# Interface edits in a nanobody against a putative pre-16S rRNA nuclease

Target, a bacterial putative pre-16S rRNA nuclease: MSVETERTYLGIDYGSRRIGVAKSDPTGLIASALTTLEVRSWRQAIGRLRELIAEYAPRGVVVGYPLHASGEPSAKCEEVEHFIGKLSEVYDGPVYRMDERYSSEEAQQVIHAHGKKAGRDKKRIDRLAAVIILQRFLDERRQS

Starting nanobody (VHH): EVQLVESGGGLVQAGGSLRLSCVASGITLEGLWLAWYRQPPGNERDWVATIYNGYTAYADSVKGRFTVSRDNAKNTLYLQMNSLEPEDTATYYCWDSDNGIWGQGTLVTVSS

Here is the predicted structure of the unmutated complex.
């Protein structure tokens, strides 16, 4: 019963050309693919995210964070931090960073199994990456 | 009630130093992803630095000059700013993105 009856989260796989988006079910247990956004400009990408946030009213947005295996920031981390900052202008709720260091091998295995389809499935691969990011977040919260 | 309160801003000459503090109440900062952002006059808010446990990262424009740190005993996030330049003039905000909480900001003005 509480004001938290909906526990939907959005998951984001940020990329310079495409942003993969996943969502959880309302109970916050299972991640599934939602869409892939083409990035022509930051204004356009944030505008599309604003629409998704309005539709799903997520309890939080989870963004993949691409550290090197060494734990050092990659060049993409700065881009992700800028993206997160812009996201905060259209979303008042929590924004979580999900460390991707150890998920890259798991993601490769899952993506390999699913991503051997035709080349036009690049957007599906982006969405799957977002699903992996979000699912790991959901699993870790359940264990806590 | 969760609050983040920045302090330590002010007017400083180029080449000078300032240390900003962000004191938290209502939450424990240890274990959270914490960041400093800044908003130059008339511009959008830009990322400055992030800290998470032992991980730190900095925007290229401040790398080598700014250091983010956390004192868990005081529940306080710090930003040490050295070799300040006029381009560092901005309102500085601390952000606990895990809880969606921003501070009110502290103004830093760097004069030439």
């Amino acid at each position: 019963m509480s004001v938290e009856t909906e526990r939907t989260y959005l998951g984001i796989d940020y990329g310079s050309r495409r942003i993969g988006v996943a969502k959880s079910d309302p109970t916050g247990l299972i991640a599934s693919a939602l869409t892939t956004l083409e990035v022509r400009s930051w204004r356009q990408a944030i505008g599309r995210l604003r629409e998704l946030i309005a539709e799903y009213a997520p309890r939080g947005v989870v963004v993949g964070y691409p550290l090197h295996a060494s734990g050092e920031p990659s060049a993409k981390c700065e881009e992700v931090e800028h993206f997160i900052g812009k996201l905060s202008e259209v979303y008042d709720g929590p924004v979580y960073r999900m460390d991707e260091r150890y998920s890259s091998e798991e993601a490769q295995q899952v993506i390999h199994a699913h991503g051997k389809k035709a080349g036009r499935d690049k957007k599906r691969i982006d969405r799957l990456a977002a699903v992996i990011i979000l699912q790991r977040f959901l699993d870790e919260r359940r264990q806590s | 009630e969760v609050q983040l309160v920045e302090s330590g801003g002010g007017l400083v000459q180029a080449g000078g130093s300032l240390r900003l503090s962000c004191v938290a109440s209502g939450i424990t900062l240890e274990g959270l992803w914490l960041a400093w952002y800044r908003q130059p006059p008339g511009n959008e808010r830009d990322w400055v630095a992030t800290i998470y446990n032992g991980y730190t990262a900095y925007a290229d424009s401040v790398k080598g000059r700014f250091t983010v740190s956390r004192d868990n005993a005081k529940n306080t996030l710090y930003l040490q700013m050295n070799s300040l330049e006029p381009e560092d003039t901005a309102t500085y905000y601390c952000w606990d993105s895990d809880n969606g909480i921003w501070g009110q900001g502290t103004l830093v003005t760097v004069s030439s």

The site on the target comprised a helix face from Glu78 to Ser88, strands carrying Tyr65 and Val95 to Asp99, and adjoining loops that included Leu67, Pro73, Gly93 and Arg101. The binder met the helix largely through framework residues, while its CDRs also reached the strands and loops. Numbering is sequential along each chain and follows no antibody scheme. All structures and binding effects were computed rather than measured.

## Step 1: Ala35→Glu + Thr56→Arg + Trp95→Tyr

Binder Trp95, in CDR3, lay against target Ile84, Ser88 and Val95. Binder Ala35 and Thr56 only grazed target Arg97 and Pro73, respectively. The variant's predicted interaction with the target suffered greatly, and the edits were dropped. No reliable pose emerged. A smaller ring may have covered the hydrophobic patch poorly, but either new charge could also have been responsible.

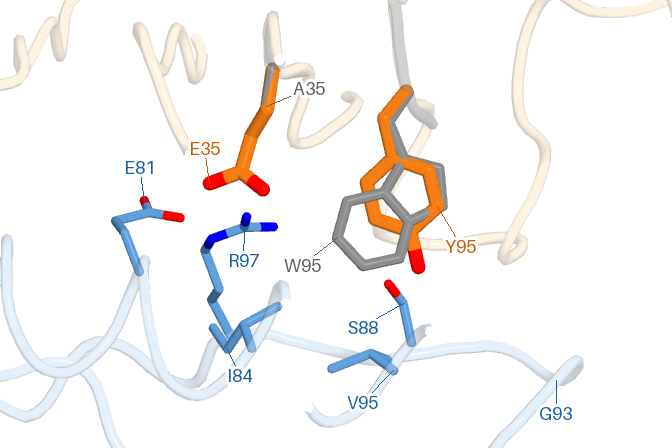
Trp95→Tyr and Ala35→Glu overlaid on the earlier pose, with old side chains gray, new ones orange and target residues, including Ile84, Val95 and Arg97, blue. These views use one predicted model apiece and draw its polar contacts as dashes; the text counts only contacts that most of the models share.

## Step 2: Tyr55→Pro + Thr56→Val + Asp98→Gly

In CDR2, Tyr55 hydrogen-bonded to target Tyr65 and rested against it, Leu67 and Pro73, which binder Thr56 brushed. In CDR3, Asp98 contacted target Tyr96, partly through a backbone hydrogen bond. In silico, these edits sharply lowered affinity, so the starting design stayed. The variant could not be placed with confidence. Proline restricts a backbone and glycine loosens it, so either loop may have lost its shape.

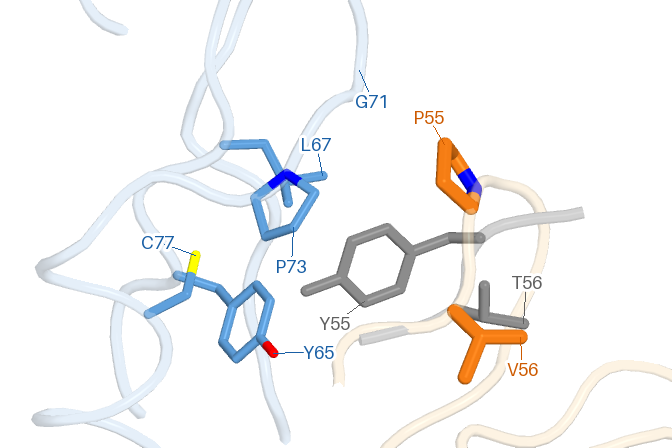
Tyr55→Pro and Thr56→Val overlaid on the earlier pose near target Tyr65, Leu67 and Pro73.

## Step 3: Tyr55→Phe

This edit removed the hydroxyl from the binder tyrosine that bonded to target Tyr65. Grafting it onto the starting design improved the modelled grip, and it was kept. Phe55 still lay against target Tyr65, Leu67 and Pro73, suggesting that nonpolar contact mattered more here than the hydrogen bond. Elsewhere, binder Tyr37 gained a hydrogen bond to target Glu81, and binder Asp98 lost its backbone bond to target Tyr96.

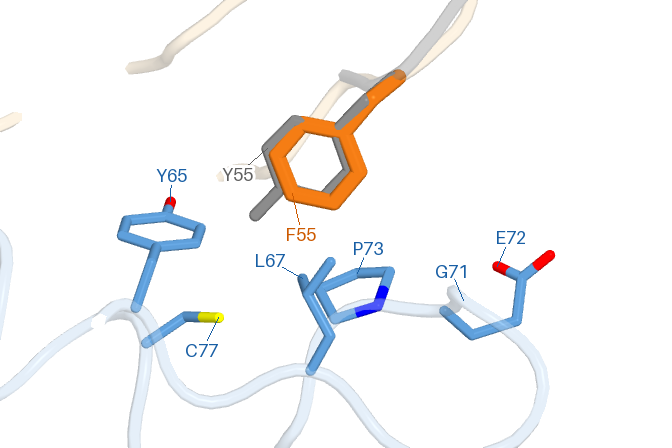
Tyr55→Phe beside target Tyr65, Leu67 and Pro73.

## Step 4: Phe55→Leu + Thr56→Val

Binder Phe55 covered target Tyr65, Leu67 and Pro73, with binder Thr56 at the edge of that patch. The variant was predicted to come out ahead of the best design so far, and replaced it. Leu55 retained only target Leu67 and Pro73, and binder Val56 remained marginal. The contacts did not explain the gain.

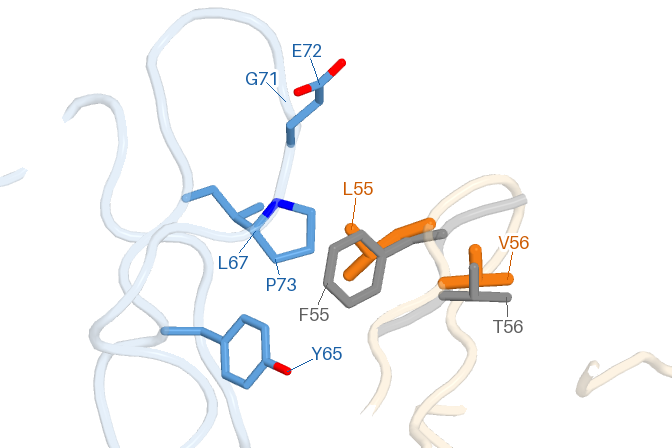
Phe55→Leu and Thr56→Val near target Tyr65, Leu67 and Pro73.

## Step 5: Val56→Thr + Asp98→Asn

Binder Val56 skimmed target Pro73, while binder Asp98 leaned on target Tyr96, its backbone hydrogen bond present again. The computed interaction was essentially unaffected, and the edits were not adopted. Thr56 made the same faint contact, and Asn98 stayed against target Tyr96 without the bond. Unless their effects cancelled, both swaps between similarly sized residues were apparently tolerated.

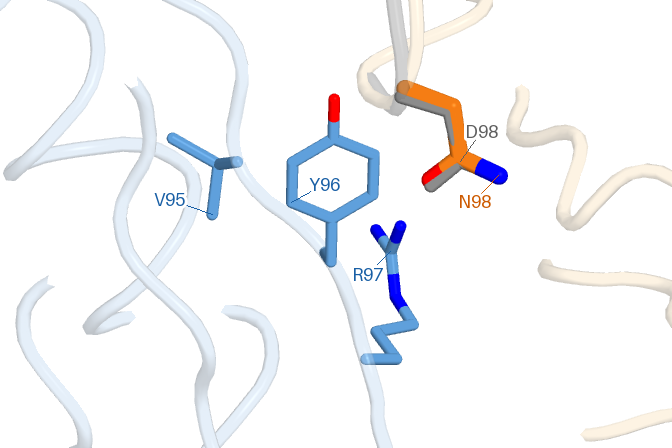
Asp98→Asn beside target Val95, Tyr96 and Arg97.

## Step 6: Ser97→Asp

Binder Ser97, in CDR3, paired backbone to backbone with target Val95, and its hydroxyl bonded to that residue's backbone and to target Arg97. The edit was expected to lower affinity severely and was discarded. No dependable pose was found. Although aspartate might seem a good partner for arginine, it cannot donate a hydrogen bond as serine does, and its charge probably sat badly against the target backbone.

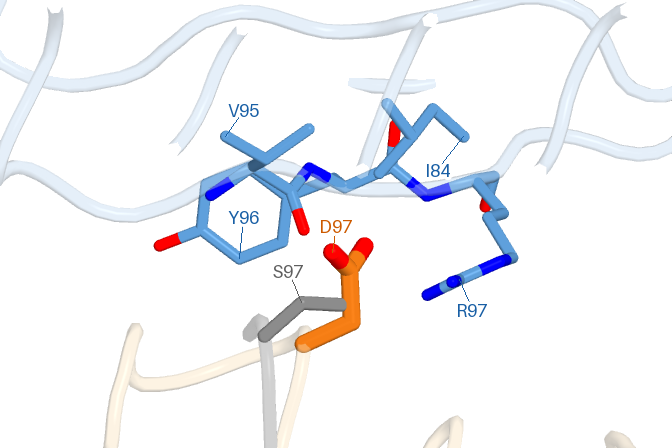
Ser97→Asp overlaid on the earlier pose near target Val95 and Arg97.

## Step 7: Trp33→Gln + Leu55→Phe + Gly100→His

In CDR1, Trp33 lay against target Tyr65 and Arg97. Binder Leu55 touched target Leu67 and Pro73, while Gly100 in CDR3 scarcely reached target Gly93 and Pro94. Together the edits improved the predicted grip of the best design so far and were carried forward.

Gln33 stayed against target Arg97 and hydrogen-bonded to its backbone, and Phe55 lay along target Gly71, Glu72 and Pro73. His100 met target Ser88, Asp92 and Gly93, bonding to the Gly93 backbone. Binder Thr50 gained packing against target Glu81 and Arg97, as did binder Tyr52 against target Tyr65. Binder Tyr37 lost a hydrogen bond to target Glu81, and binder Glu44 a salt bridge to target Arg43. The new backbone bonds and wider coverage plausibly outweighed these losses, though no single edit could be credited.

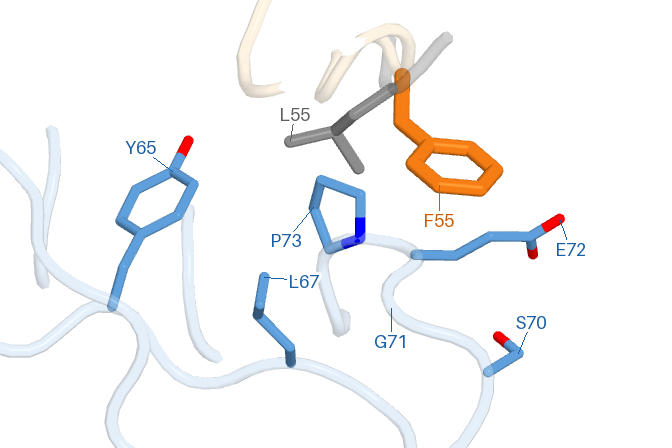
Leu55→Phe beside target Gly71, Glu72 and Pro73.

## Step 8: Tyr52→Lys

Binder Tyr52, in CDR2, nestled against target Tyr65, Leu67 and Arg97 and bonded to the backbone of target Asp99. The variant was predicted to fall far behind the best design so far and was set aside. It had no credible pose, probably because lysine removed the aromatic surface and brought a positive charge near target Arg97.

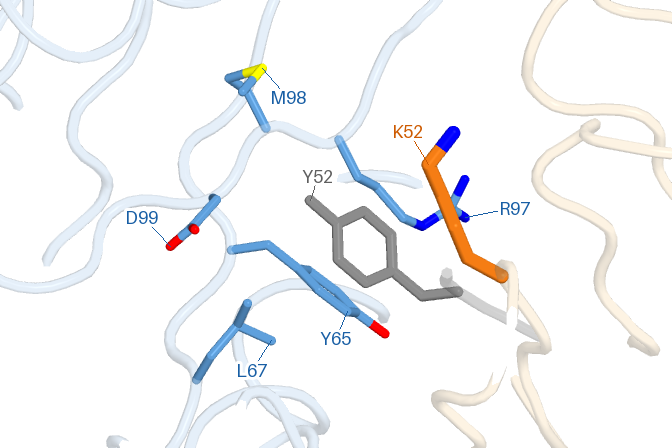
Tyr52→Lys overlaid on the earlier pose near target Tyr65, Arg97 and Asp99.

## Step 9: Thr50→Gly

Binder Thr50, in CDR2, hydrogen-bonded to target Glu81 and pressed against both it and target Arg97. The modelled interaction suffered heavily, so threonine was retained. Gly50 made no lasting contact, and the pose shifted. Binder Tyr37 lost its bond to the target Glu81 backbone, and binder Tyr52 lost its packing against target Leu67 and its bond to target Asp99. Threonine thus seemed to help position other interface residues.

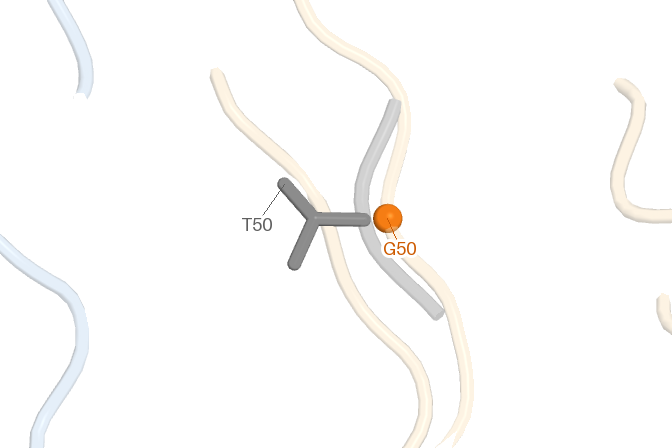
Thr50→Gly with the old binder overlaid on the new pose and no target residue close enough to draw.

## Step 10: Tyr58→Arg

Binder Tyr58, in CDR2, made only glancing contact with target Glu78. In silico, the edit lowered affinity, and it was not kept. Arg58 formed no steady contact with the target, despite the nearby acid. The contacts left the loss largely unexplained, although tyrosine may have supported the binder's own structure.

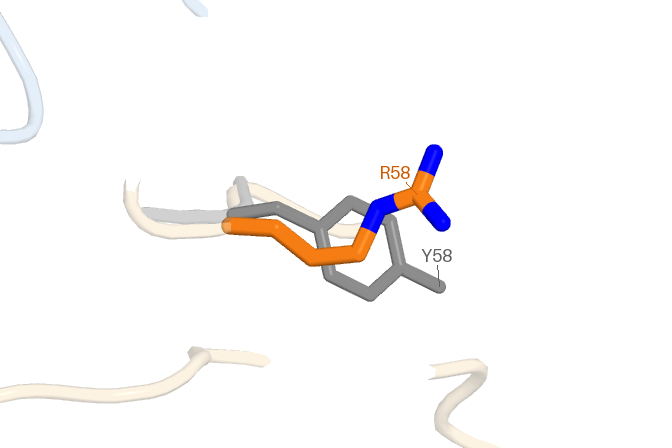
Tyr58→Arg, with no target residue near enough to be shown.

## Step 11: Thr50→Ala + Tyr52→Gly + Ser97→Phe

Binder Thr50 bonded to target Glu81, binder Tyr52 to the target Asp99 backbone, and binder Ser97 to target Val95 and Arg97. Grafting these edits onto the best design so far greatly loosened its computed grip, and they were rejected. The pose was uncertain. Truncating two side chains probably sacrificed bonds and packing, while phenylalanine may have crowded the target strand.

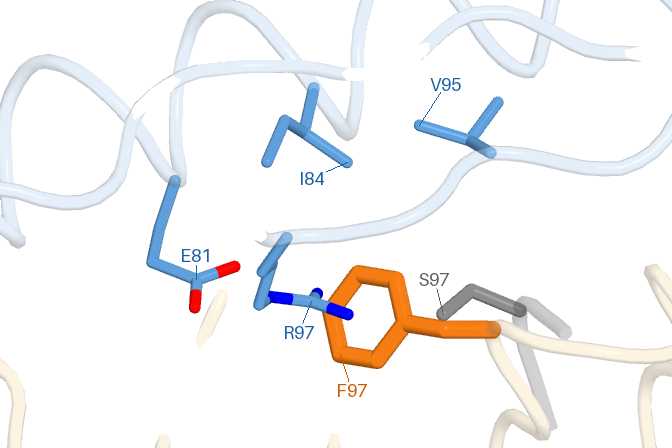
Ser97→Phe overlaid on the earlier pose near target Ile84, Val95 and Arg97.

## Step 12: Gln33→Trp + Phe55→Tyr

These edits restored two starting residues where binder Gln33 had bonded to the target Arg97 backbone and binder Phe55 had lined target Gly71 to Pro73. The variant came out behind the best design so far in the prediction and was dropped. Trp33 and Tyr55 resumed their original contacts, both involving target Tyr65. Binder Glu44 gained contacts with target Arg43 and Lys86, but binder Thr50 and Tyr52 lost the packing acquired in step 7. The restored residues may have competed with their neighbors for the same surface.

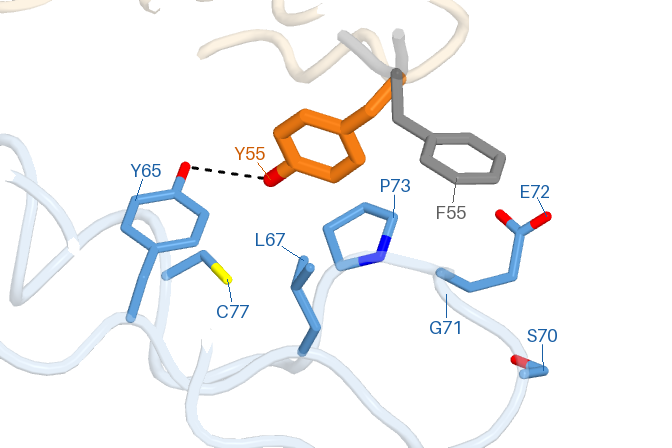
Phe55→Tyr beside target Tyr65, Leu67 and Pro73.

## Step 13: Tyr52→Trp + Phe55→Tyr

Binder Tyr52 contacted target Tyr65, Leu67, Arg97 and Asp99, and binder Phe55 still lined target Gly71 to Pro73. The predicted interaction benefited, and both edits were kept.

Trp52 gave up the bond to target Asp99 and spread over target Tyr65, Arg97 and Met98. Tyr55 touched target Leu67 and Gly71, this time hydrogen-bonding to target Arg101. Binder Gln33 added contact with target Tyr96 and a further bond to target Arg97, while binder His100 bonded to the target Tyr91 backbone. The broad indole may have suited the strands while steering tyrosine toward a new partner, but the edits were not separated.

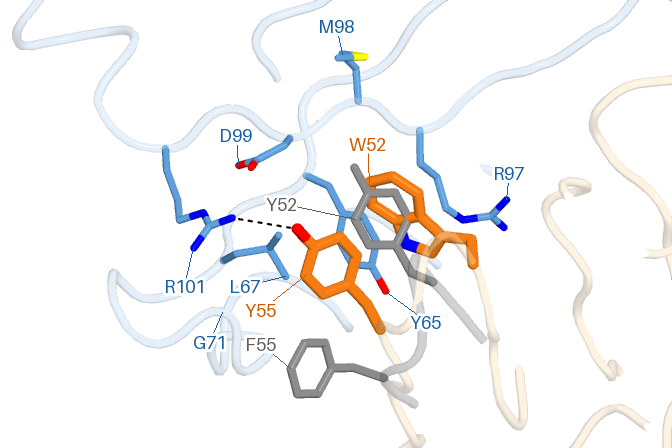
Tyr52→Trp and Phe55→Tyr among target Tyr65, Leu67, Arg97, Met98 and Arg101.

## Step 14: Trp52→Met + His100→Val

Binder Trp52 covered target Tyr65, Arg97 and Met98, and binder His100 bonded to the backbone at target Tyr91 and Gly93. The edits were expected to reduce affinity steeply and were discarded. No trustworthy pose resulted. Methionine lacks a flat ring and valine's side chain cannot hydrogen-bond, so either could have contributed.

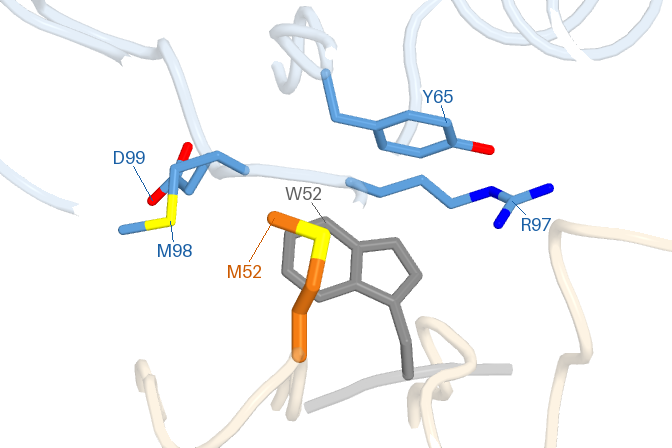
Trp52→Met overlaid on the earlier pose near target Tyr65, Arg97 and Met98.

## Step 15: Gln33→Val + His100→Asn

Binder Gln33 engaged target Tyr96 and Arg97, while binder His100 spanned target Ser88 and Tyr91 to Gly93. The pair markedly loosened the modelled grip of the best design so far and was not adopted. The variant's placement was unreliable. Valine could not reproduce glutamine's side-chain bonds, and asparagine may have lacked histidine's reach.

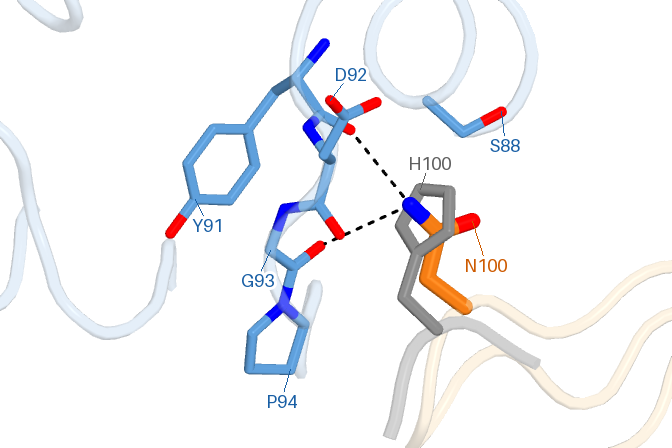
His100→Asn overlaid on the earlier pose near target Ser88, Tyr91 and Gly93.

## The resulting design

The best design overall came from step 13: EVQLVESGGGLVQAGGSLRLSCVASGITLEGLQLAWYRQPPGNERDWVATIWNGYVAYADSVKGRFTVSRDNAKNTLYLQMNSLEPEDTATYYCWDSDNHIWGQGTLVTVSS

It differed from the start by Trp33→Gln + Tyr52→Trp + Thr56→Val + Gly100→His, position 55 having returned to tyrosine. It was predicted to bind far better than the starting nanobody, with a confidently modelled interface.

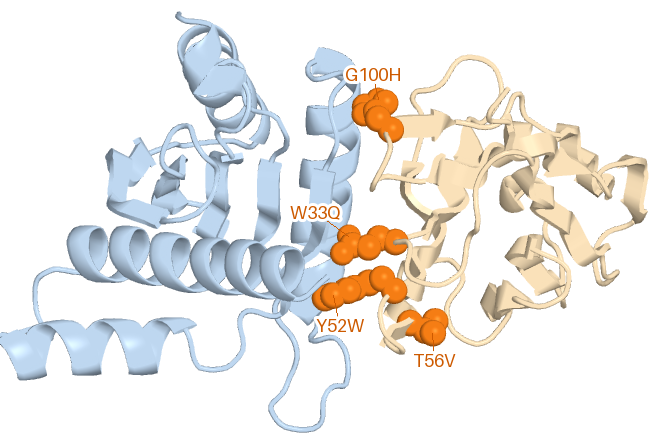
The whole final complex, with the target pale blue, the binder pale orange and side chains that differ from the start as orange spheres.

## What the predictions favored

Around target Glu81, Val95 and Arg97, the predictions favored neutral hydrogen-bonding side chains on the binder: Thr50 and Ser97, each supported by a single edit, and Gln33, supported only in combinations. They also favored an aromatic residue at binder position 52 over target Tyr65 and Arg97 and, again in combinations, histidine at position 100 against the target's Tyr91 to Gly93 loop. Binder position 55 accepted phenylalanine, leucine or tyrosine, depending on its neighbors. Binder Tyr37, Glu44, Trp47 and Trp95 covered the target helix, although none was edited alone.

The predictions argued against adding charge at binder positions 52, 58 or 97, even near an opposite charge on the target, and against removing the side chain at position 50. Combinations that shrank well-engaged side chains at positions 52, 95 or 100 also fared poorly.